# Fitting a nanobody to a charged face of archaeal uL13

How do you grip a protein surface crowded with charges? Charged groups are already well satisfied by water, so a binder must supply a partner for each one it covers while finding what nonpolar contact it can. The target here is the archaeal large ribosomal subunit protein uL13.

Target sequence: MTVIDGTDLVLGRMSSHIAKRLLNGEKIDLVNAERVVIIGREESATQKFRKRIELAQKGNPEKGPKYPRMPDKIVKLSIRGMLPFKKSRGRKAFENLKTHIGVPKELEKENMETVEEAKKDLERQYIRMAKLSRQLGARWH

Starting nanobody: QVQLVESGGGLVQAEGSLRLSCLVSGDINRDDLLGWYRQAPGKQREFVARITYFGGTVYADSVRGRFTISKDNSKKTLYLQMGSLQPEDTAVYYCRLDSFYDYWGQGTQVTVSS

Co-folded model of the target and the binder:
Amino acid sequence: MTVIDGTDLVLGRMSSHIAKRLLNGEKIDLVNAERVVIIGREESATQKFRKRIELAQKGNPEKGPKYPRMPDKIVKLSIRGMLPFKKSRGRKAFENLKTHIGVPKELEKENMETVEEAKKDLERQYIRMAKLSRQLGARWH
Amino acid sequence: QVQLVESGGGLVQAEGSLRLSCLVSGDINRDDLLGWYRQAPGKQREFVARITYFGGTVYADSVRGRFTISKDNSKKTLYLQMGSLQPEDTAVYYCRLDSFYDYWGQGTQVTVSS
């Protein structure tokens, strides 16, 4: 079991990295999902996610439940989208993923990994999952 | 308001060691993350290490096994023990408190000569 600290990791790059490791049979806990980032302007990111939520409320529920607003669920959905769900490997790989807001008590003293290729440039504009989630109306913590 | 003051930087020969300190003036909450970052001339600031309130750690690949992050909550001090230093470790090292607001120190210079 591997613990990855999501702090300052770019959502797409981080999700791709994690998906590859899940397909190799790893069990992964992603912590600090609320500190994961999307690069770009805050208004643009918020509007894109707001639009997805609106479409899910009106549309056919082919893909199951409403589009998530919680940081850990948004991250989990991003990783799911990179797994080959037509194959049992993809579905089994997804079962090995847990995502968390903050660091759960049982993991508080664990050594953690980061993902070098997913780290954000500290000088670029970004929004954290925490802020995005609150702008979408979620309440947590 | 939180202030962060780094100390312990200096000039050291390759394979040497240094210990950096960061004094935090202000409250540290249980959800806050303390960490070290560095910036070499002409490069982007990069992550070095981070520690949770309860002692969980994460390191950049380039320093894992050589650097140790630690803290003393009673003294409100964050430490970075740097061993096996190489010229590529030359940088200004910054202390960061990742809280509701993002707090940075002014930095301390570390220079590793070959």
């Amino acid at each position: 079991m591997t613990v990855i600290d999501g702090t300052d990791l770019v959502l797409g790059r981080m999700s791709s990295h994690i998906a590859k490791r899940l397909l190799n049979g790893e069990k992964i806990d992603l912590v600090n999902a609320e500190r994961v980032v999307i690069i770009g302007r805050e208004e643009s990111a918020t509007q894109k996610f707001r639009k997805r939520i609106e479409l899910a409320q009106k549309g056919n529920p082919e893909k199951g439940p409403k589009y998530p607003r919680m940081p850990d669920k948004i991250v989990k959905l991003s990783i799911r989208g990179m797994l080959p769900f037509k194959k049992s490997r993809g579905r089994k790989a997804f079962e090995n993923l847990k995502t968390h807001i903050g660091v759960p008590k049982e993991l508080e003293k664990e050594n953690m990994e980061t993902v070098e290729e997913a780290k954000k440039d500290l000088e670029r504009q970004y929004i954290r999952m925490a802020k995005l989630s609150r702008q979408l109306g979620a309440r947590w913590h | 308001q939180v202030q962060l003051v780094e100390s312990g930087g200096g000039l050291v020969q390759a394979e040497g060691s240094l210990r950096l300190s960061c004094l935090v003036s202000g409250d540290i909450n249980r959800d806050d993350l303390l960490g070290w970052y560095r910036q070499a001339p002409g490069k982007q600031r990069e992550f070095v290490a981070r520690i949770t309130y309860f002692g969980g750690t994460v390191y950049a690949d380039s320093v894992r096994g050589r650097f140790t992050i630690s803290k003393d909550n009673s003294k409100k001090t964050l430490y970075l023990q740097m061993g096996s230093l190489q010229p590529e470790d030359t940088a200004v090292y910054y202390c960061r408190l990742d809280s509701f607001y993002d707090y940075w120190g002014q930095g301390t210079q570390v220079t590793v000569s070959s």

All structures and binding outcomes here are predictions, untested by experiment. Nanobody numbering runs sequentially along the chain. Each trial is compared with the baseline, the best design so far.

## The CDR loops, from Asp8 to Glu108

Trial 1 combines D32E in CDR1 with R96E in CDR3, and is predicted to bind much worse. No reliable binding arrangement emerges. The binder's Asp32 only grazes target Arg35, but its Arg96 forms a salt bridge with target Asp8. Glutamate would put like charges together there, the likelier problem despite a possible attraction to target Arg128.

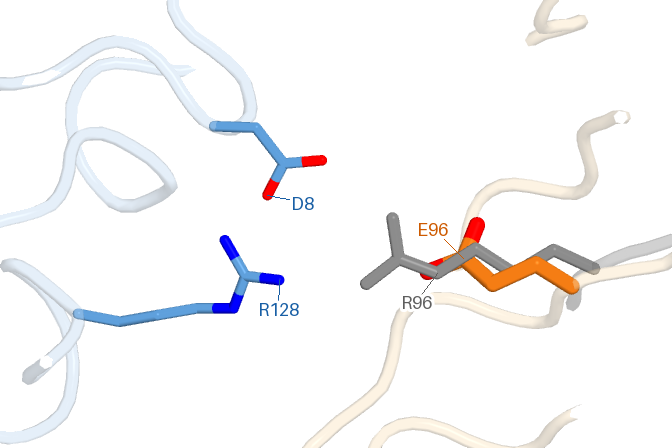
R96E beside target Asp8 and Arg128, with the old side chain gray, the new one orange and target residues blue. Throughout, dashed lines are the polar contacts of just the one model drawn; only those that persist from model to model count as bonds in the text.

With F54L and G56F in CDR2, trial 2 has much weaker predicted binding. In the baseline, Phe54 rests against target Glu108, and Gly56 hydrogen-bonds to that residue backbone to backbone. The variant cannot be placed with confidence. A bulky ring replacing glycine may obstruct this close approach, though leucine could contribute.

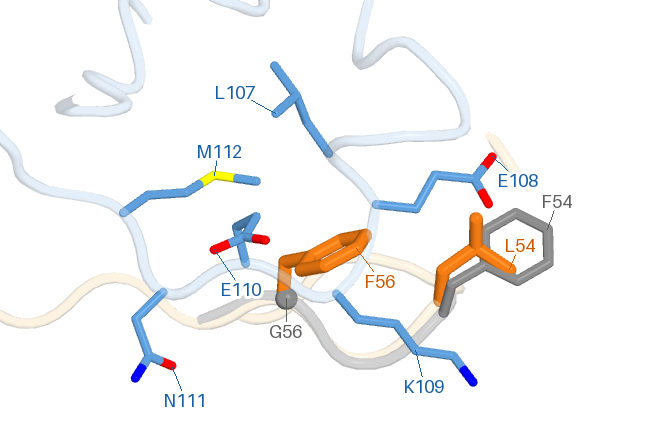
G56F and F54L overlaid on the baseline pose, near target Leu107 through Met112.

Trial 3, L33P in CDR1 plus D98E in CDR3, is expected to be a much weaker binder. Leu33 ordinarily lies against target Thr7 and Arg35, while Asp98 forms salt bridges with target Arg35 and Arg128. Proline restricts the backbone and glutamate pushes the charge farther out, so either might explain why the complex becomes uncertain.

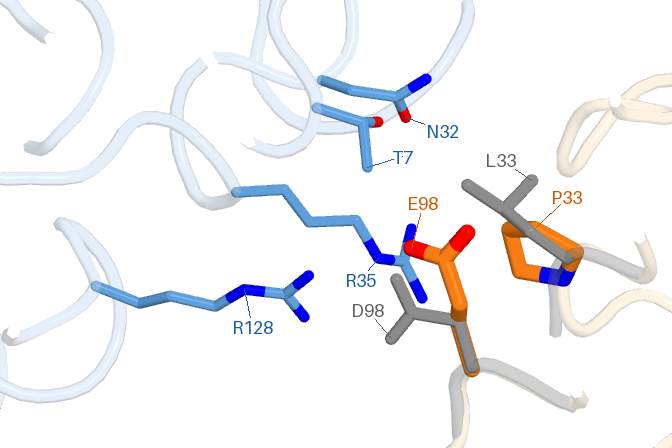
D98E and L33P overlaid on the baseline pose, with target Thr7, Asn32, Arg35 and Arg128.

Trial 4 introduces L33Y and F54Y, and is predicted to bind far worse, without a dependable pose. Tyrosine may be too large for leucine's place against target Thr7 and Arg35, but the hydroxyl added near target Glu108 is not tested separately.

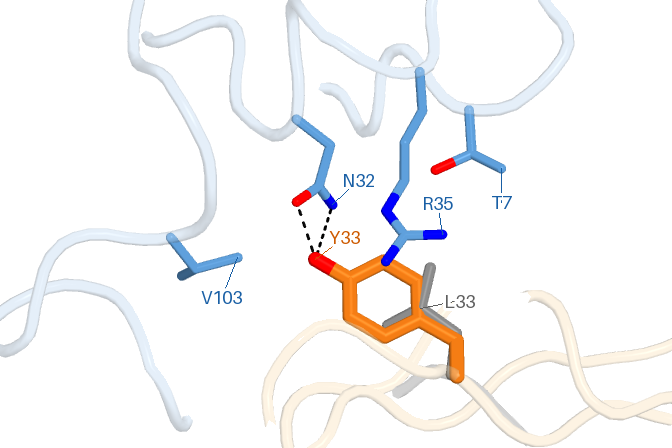
L33Y among target Thr7, Asn32, Arg35 and Val103.

## CDR2 and the stretch around Met112

Predicted binding is weaker in trial 5, which pairs G55E and Y59L in CDR2. Gly55 brushes target Glu108, whereas glutamate finds no lasting contact. Position 59 only skims target Thr114 with either side chain. Charge repulsion or lost glycine flexibility is plausible, but these contacts explain little.

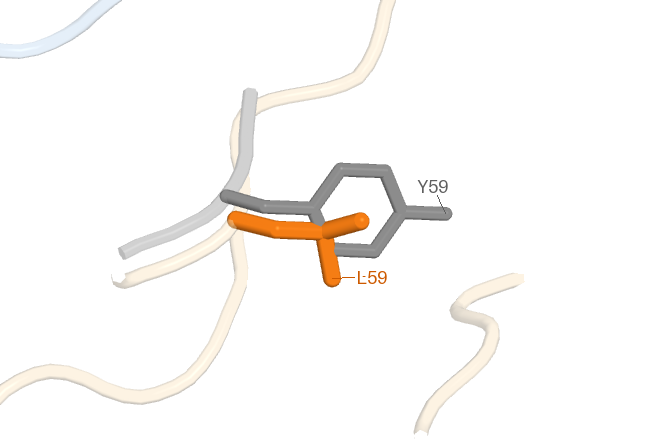
Y59L, with no target residue close enough to draw.

Trial 6 makes T52Y and Y59S in CDR2, and is predicted to bind worse. Thr52 touches target Met112. Tyrosine keeps that contact and adds hydrogen bonds to target Asp5, Thr7 and Asn32, while the binder's Phe54 reaches target Val103. Ser59 still just brushes Thr114.

However, Gly56 loses its backbone bond to target Glu108, and Thr57 loses its bonds to target Asn111 and the Met112 backbone. The larger ring may lever the loop away, costing more than its new bonds repay, although Y59S could share responsibility.

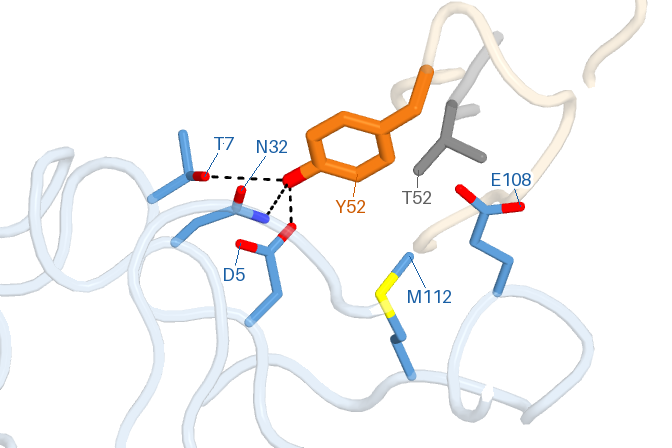
T52Y with target Asp5, Thr7, Asn32, Glu108 and Met112.

N29S in CDR1 and V58T in CDR2 make trial 7, which is expected to be a weaker binder. Neither residue at 29 steadily touches the target. Val58 nestles against target Asp5, Met112, Glu113 and Thr114. Threonine adds a hydrogen bond to Asp5 but loses the Glu113 contact, suggesting that a methyl suits this partly nonpolar spot better than a hydroxyl.

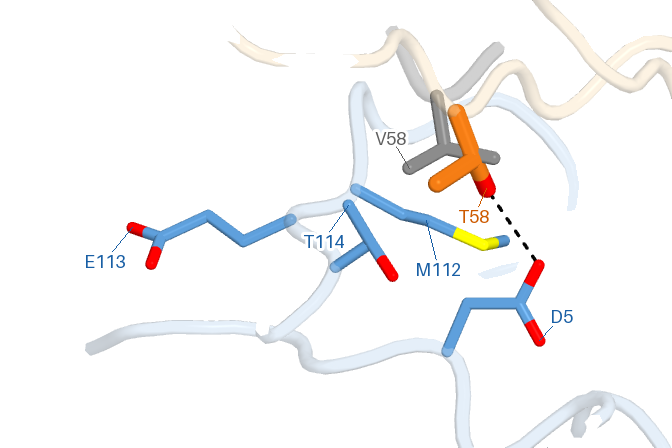
V58T against target Asp5, Met112, Glu113 and Thr114.

## Arg35 and the contacts on either side

Trial 8 joins D31L in CDR1 to F54L, and predicted binding is much weaker, with no credible placement. Asp31 bonds to target Arg35 through its backbone, which leucine could in principle also do. Greater hydrophobicity there may be unwelcome, or the trouble may be leucine replacing the ring against target Glu108, a substitution shared with trial 2.

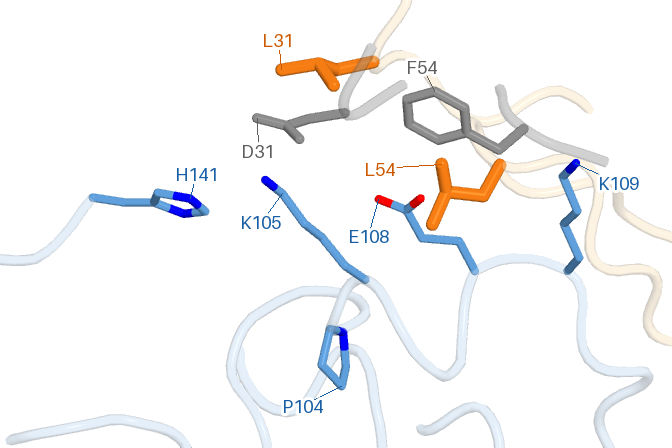
D31L and F54L overlaid on the baseline pose, near target Pro104, Lys105, Glu108 and Lys109.

Trial 9, V58R with R96H, is predicted to bind much worse and leaves the pose unresolved. Arginine probably crowds valine's niche by target Met112, despite the acids nearby. Histidine, shorter than arginine and mostly neutral, is unlikely to preserve the salt bridge to target Asp8.

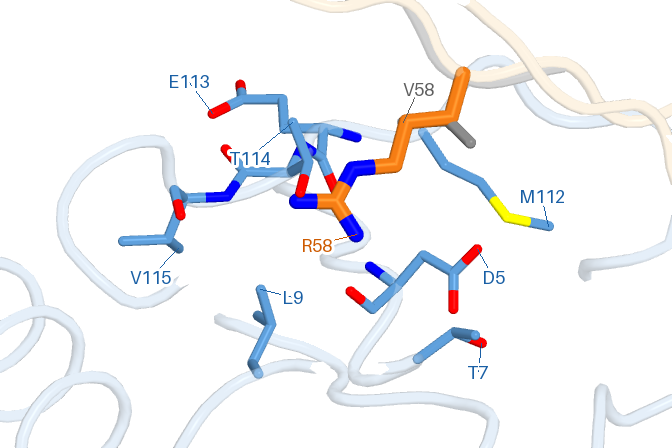
V58R overlaid on the baseline pose, with target Asp5, Thr7 and Met112 through Val115.

A much weaker binder is expected from trial 10, R96Y plus D98S. These substitutions remove the charges that pair with target Asp8, Arg35 and Arg128, and no trustworthy complex results. The original residues each sit near a like charge too, but their salt bridges apparently outweigh that cost.

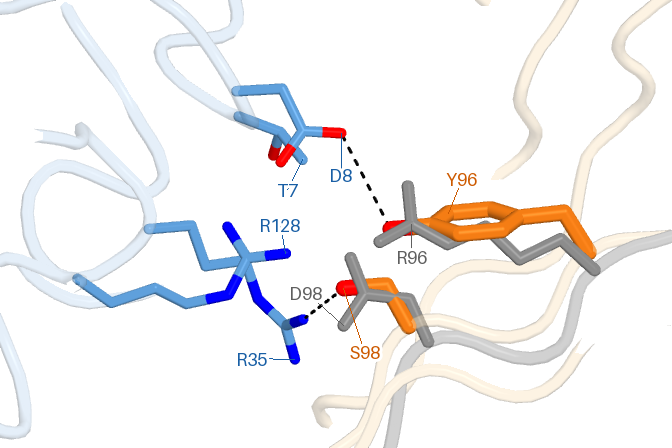
D98S and R96Y with target Thr7, Asp8, Arg35 and Arg128.

Trial 11 combines F54G with D102E in CDR3, and is predicted to bind much better. Asp102 has no stable target contact, while the longer glutamate reaches target Arg128 for a salt bridge, despite approaching target Asp8. Gly54 only lightly touches target Glu108 and Lys109, giving up the ring's contact with Glu108.

The added ion pair may help, as may a more flexible CDR2 turn, and their contributions cannot be separated. Both substitutions enter the baseline.

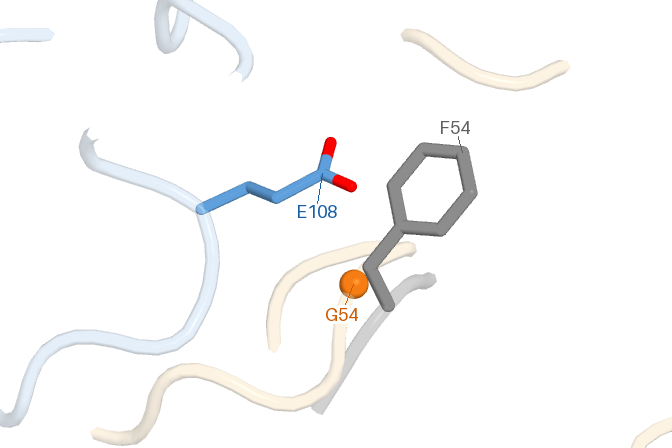
F54G beside target Glu108.

## Around Glu108, Thr7 and Arg128

On this baseline, trial 12 makes G54K and V58T, and predicted binding is weaker. Lys54 leans on target Glu108 without forming a salt bridge. Thr58 again exchanges the Glu113 contact for a hydrogen bond to Asp5. The binder's Thr57 gains a backbone bond to target Glu110, but Thr52 loses contact with target Met112 and Asp98 sits less closely against target Arg35. Both V58T variants fare worse, which casts suspicion on threonine without isolating it.

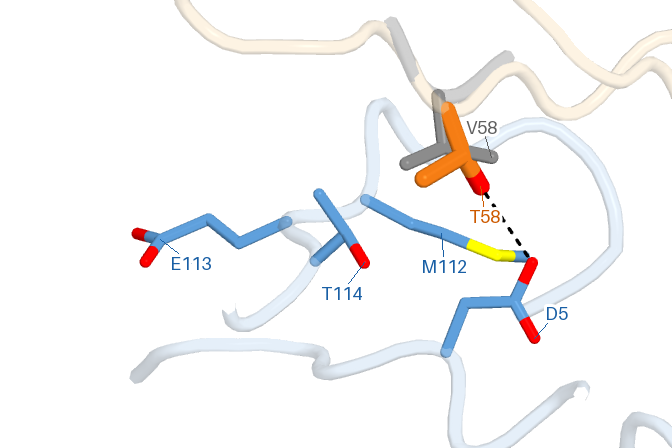
V58T with target Asp5, Met112, Glu113 and Thr114.

Trial 13, L33Y with G54F, is expected to be a far weaker binder, and its placement is unreliable. As in trial 4, tyrosine may crowd target Thr7 and Arg35. Restoring phenylalanine near target Glu108 also removes any benefit from glycine, though the starting design accommodates that ring.

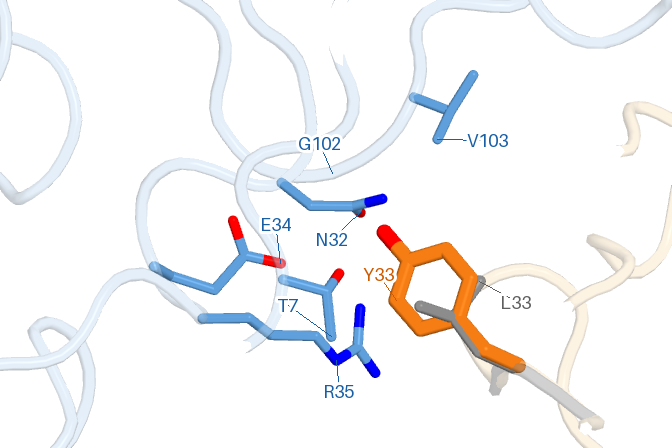
L33Y overlaid on the baseline pose, near target Thr7, Asn32, Glu34, Arg35 and Val103.

For V58P and D98E in trial 14, predicted binding is much weaker, with no convincing arrangement. Proline could distort the segment lying along target Met112 to Thr114. Glutamate, as in trial 3, may be too long to bridge target Arg35 and Arg128, but both tests include a proline.

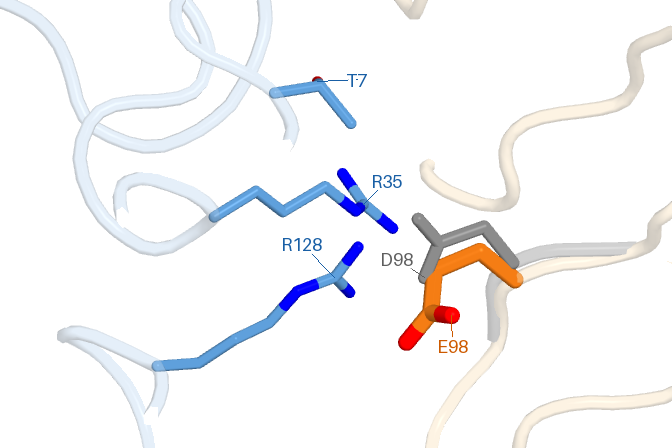
D98E overlaid on the baseline pose, with target Thr7, Arg35 and Arg128.

Trial 15 pairs G54S with R96Y and is predicted to bind far worse. The complex is again undefined. Serine alters a position that scarcely meets the target, while tyrosine cannot form the salt bridge to target Asp8. Every variant lacking Arg96 fares similarly, making its loss the likelier cause.

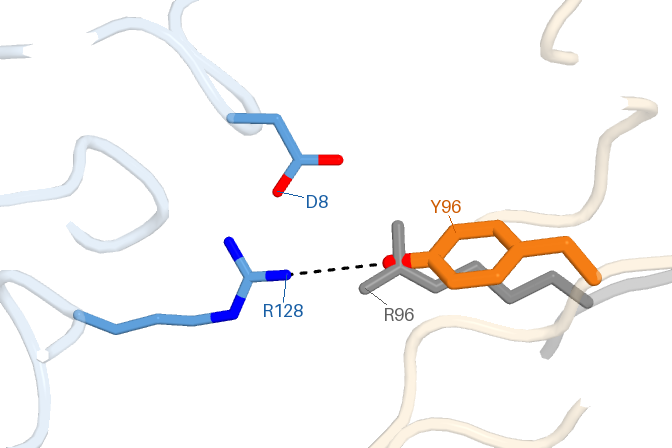
R96Y beside target Asp8 and Arg128.

Trial 16 makes D31N and T52I, and is predicted to bind better. Asn31 retains the backbone hydrogen bond to target Arg35. In this baseline, Thr52 bonds to the backbone of target Glu108 and touches Met112. Isoleucine gives up that bond but contacts both Val103 and Met112, and the binder's Thr57 gains a backbone bond to target Glu110.

Unlike tyrosine, isoleucine seems compact enough to fill this nonpolar patch without displacing the loop, although Asn31 may also contribute. Both substitutions are kept.

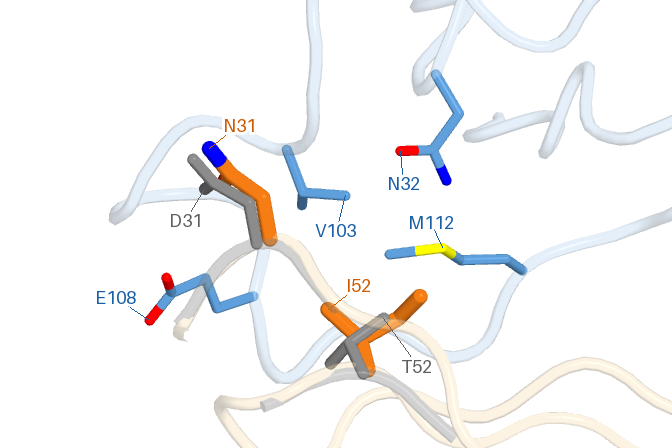
T52I and D31N with target Asn32, Val103, Glu108 and Met112.

## What this surface asks of a binder

The best design carries D31N, T52I, F54G and D102E. It has a confidently modelled interface and is predicted to bind much better than the starting nanobody.

Final sequence: QVQLVESGGGLVQAEGSLRLSCLVSGDINRNDLLGWYRQAPGKQREFVARIIYGGGTVYADSVRGRFTISKDNSKKTLYLQMGSLQPEDTAVYYCRLDSFYEYWGQGTQVTVSS

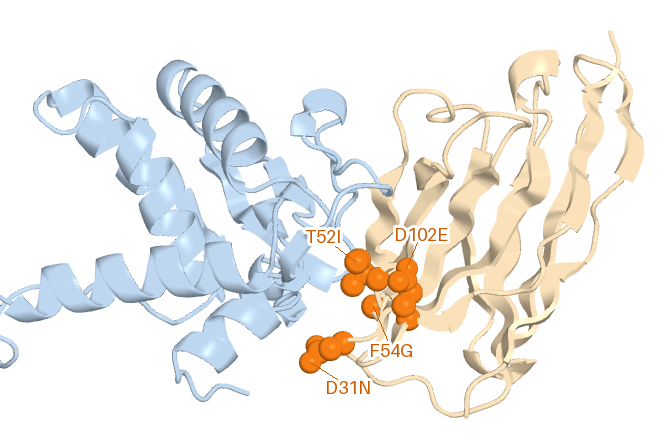
The final complex, with the target pale blue, the binder pale orange and side chains that differ from the start as orange spheres.

The predictions favor well-placed charges: the binder's Arg96 against target Asp8, and Asp98 between target Arg35 and Arg128. Glu102 arrives with a large predicted gain, though its bridge to Arg128 is not among the final model's contacts. Binder Arg30 and Arg50 pair with target Glu108 and Asp5. These arginines go untested, as do framework Gln44, Arg45, Phe47 and Asp61, which meet the target between Glu116 and Glu123.

They also favor modest aliphatic side chains: Leu33 against target Thr7 and Arg35, Ile52 against Val103 and Met112, and Val58 along Met112 to Thr114. In CDR2, glycines at 54 to 56 and an undisturbed Thr57 appear to suit backbone pairing with the target's Glu108 to Met112 loop.

With the caveat that every substitution is tested in a pair, the predictions argue against replacing Arg96 or Asp98, placing tyrosine at 33 or 52, introducing proline at 33 or 58, and trading snug nonpolar contact or backbone pairing for extra side-chain hydrogen bonds.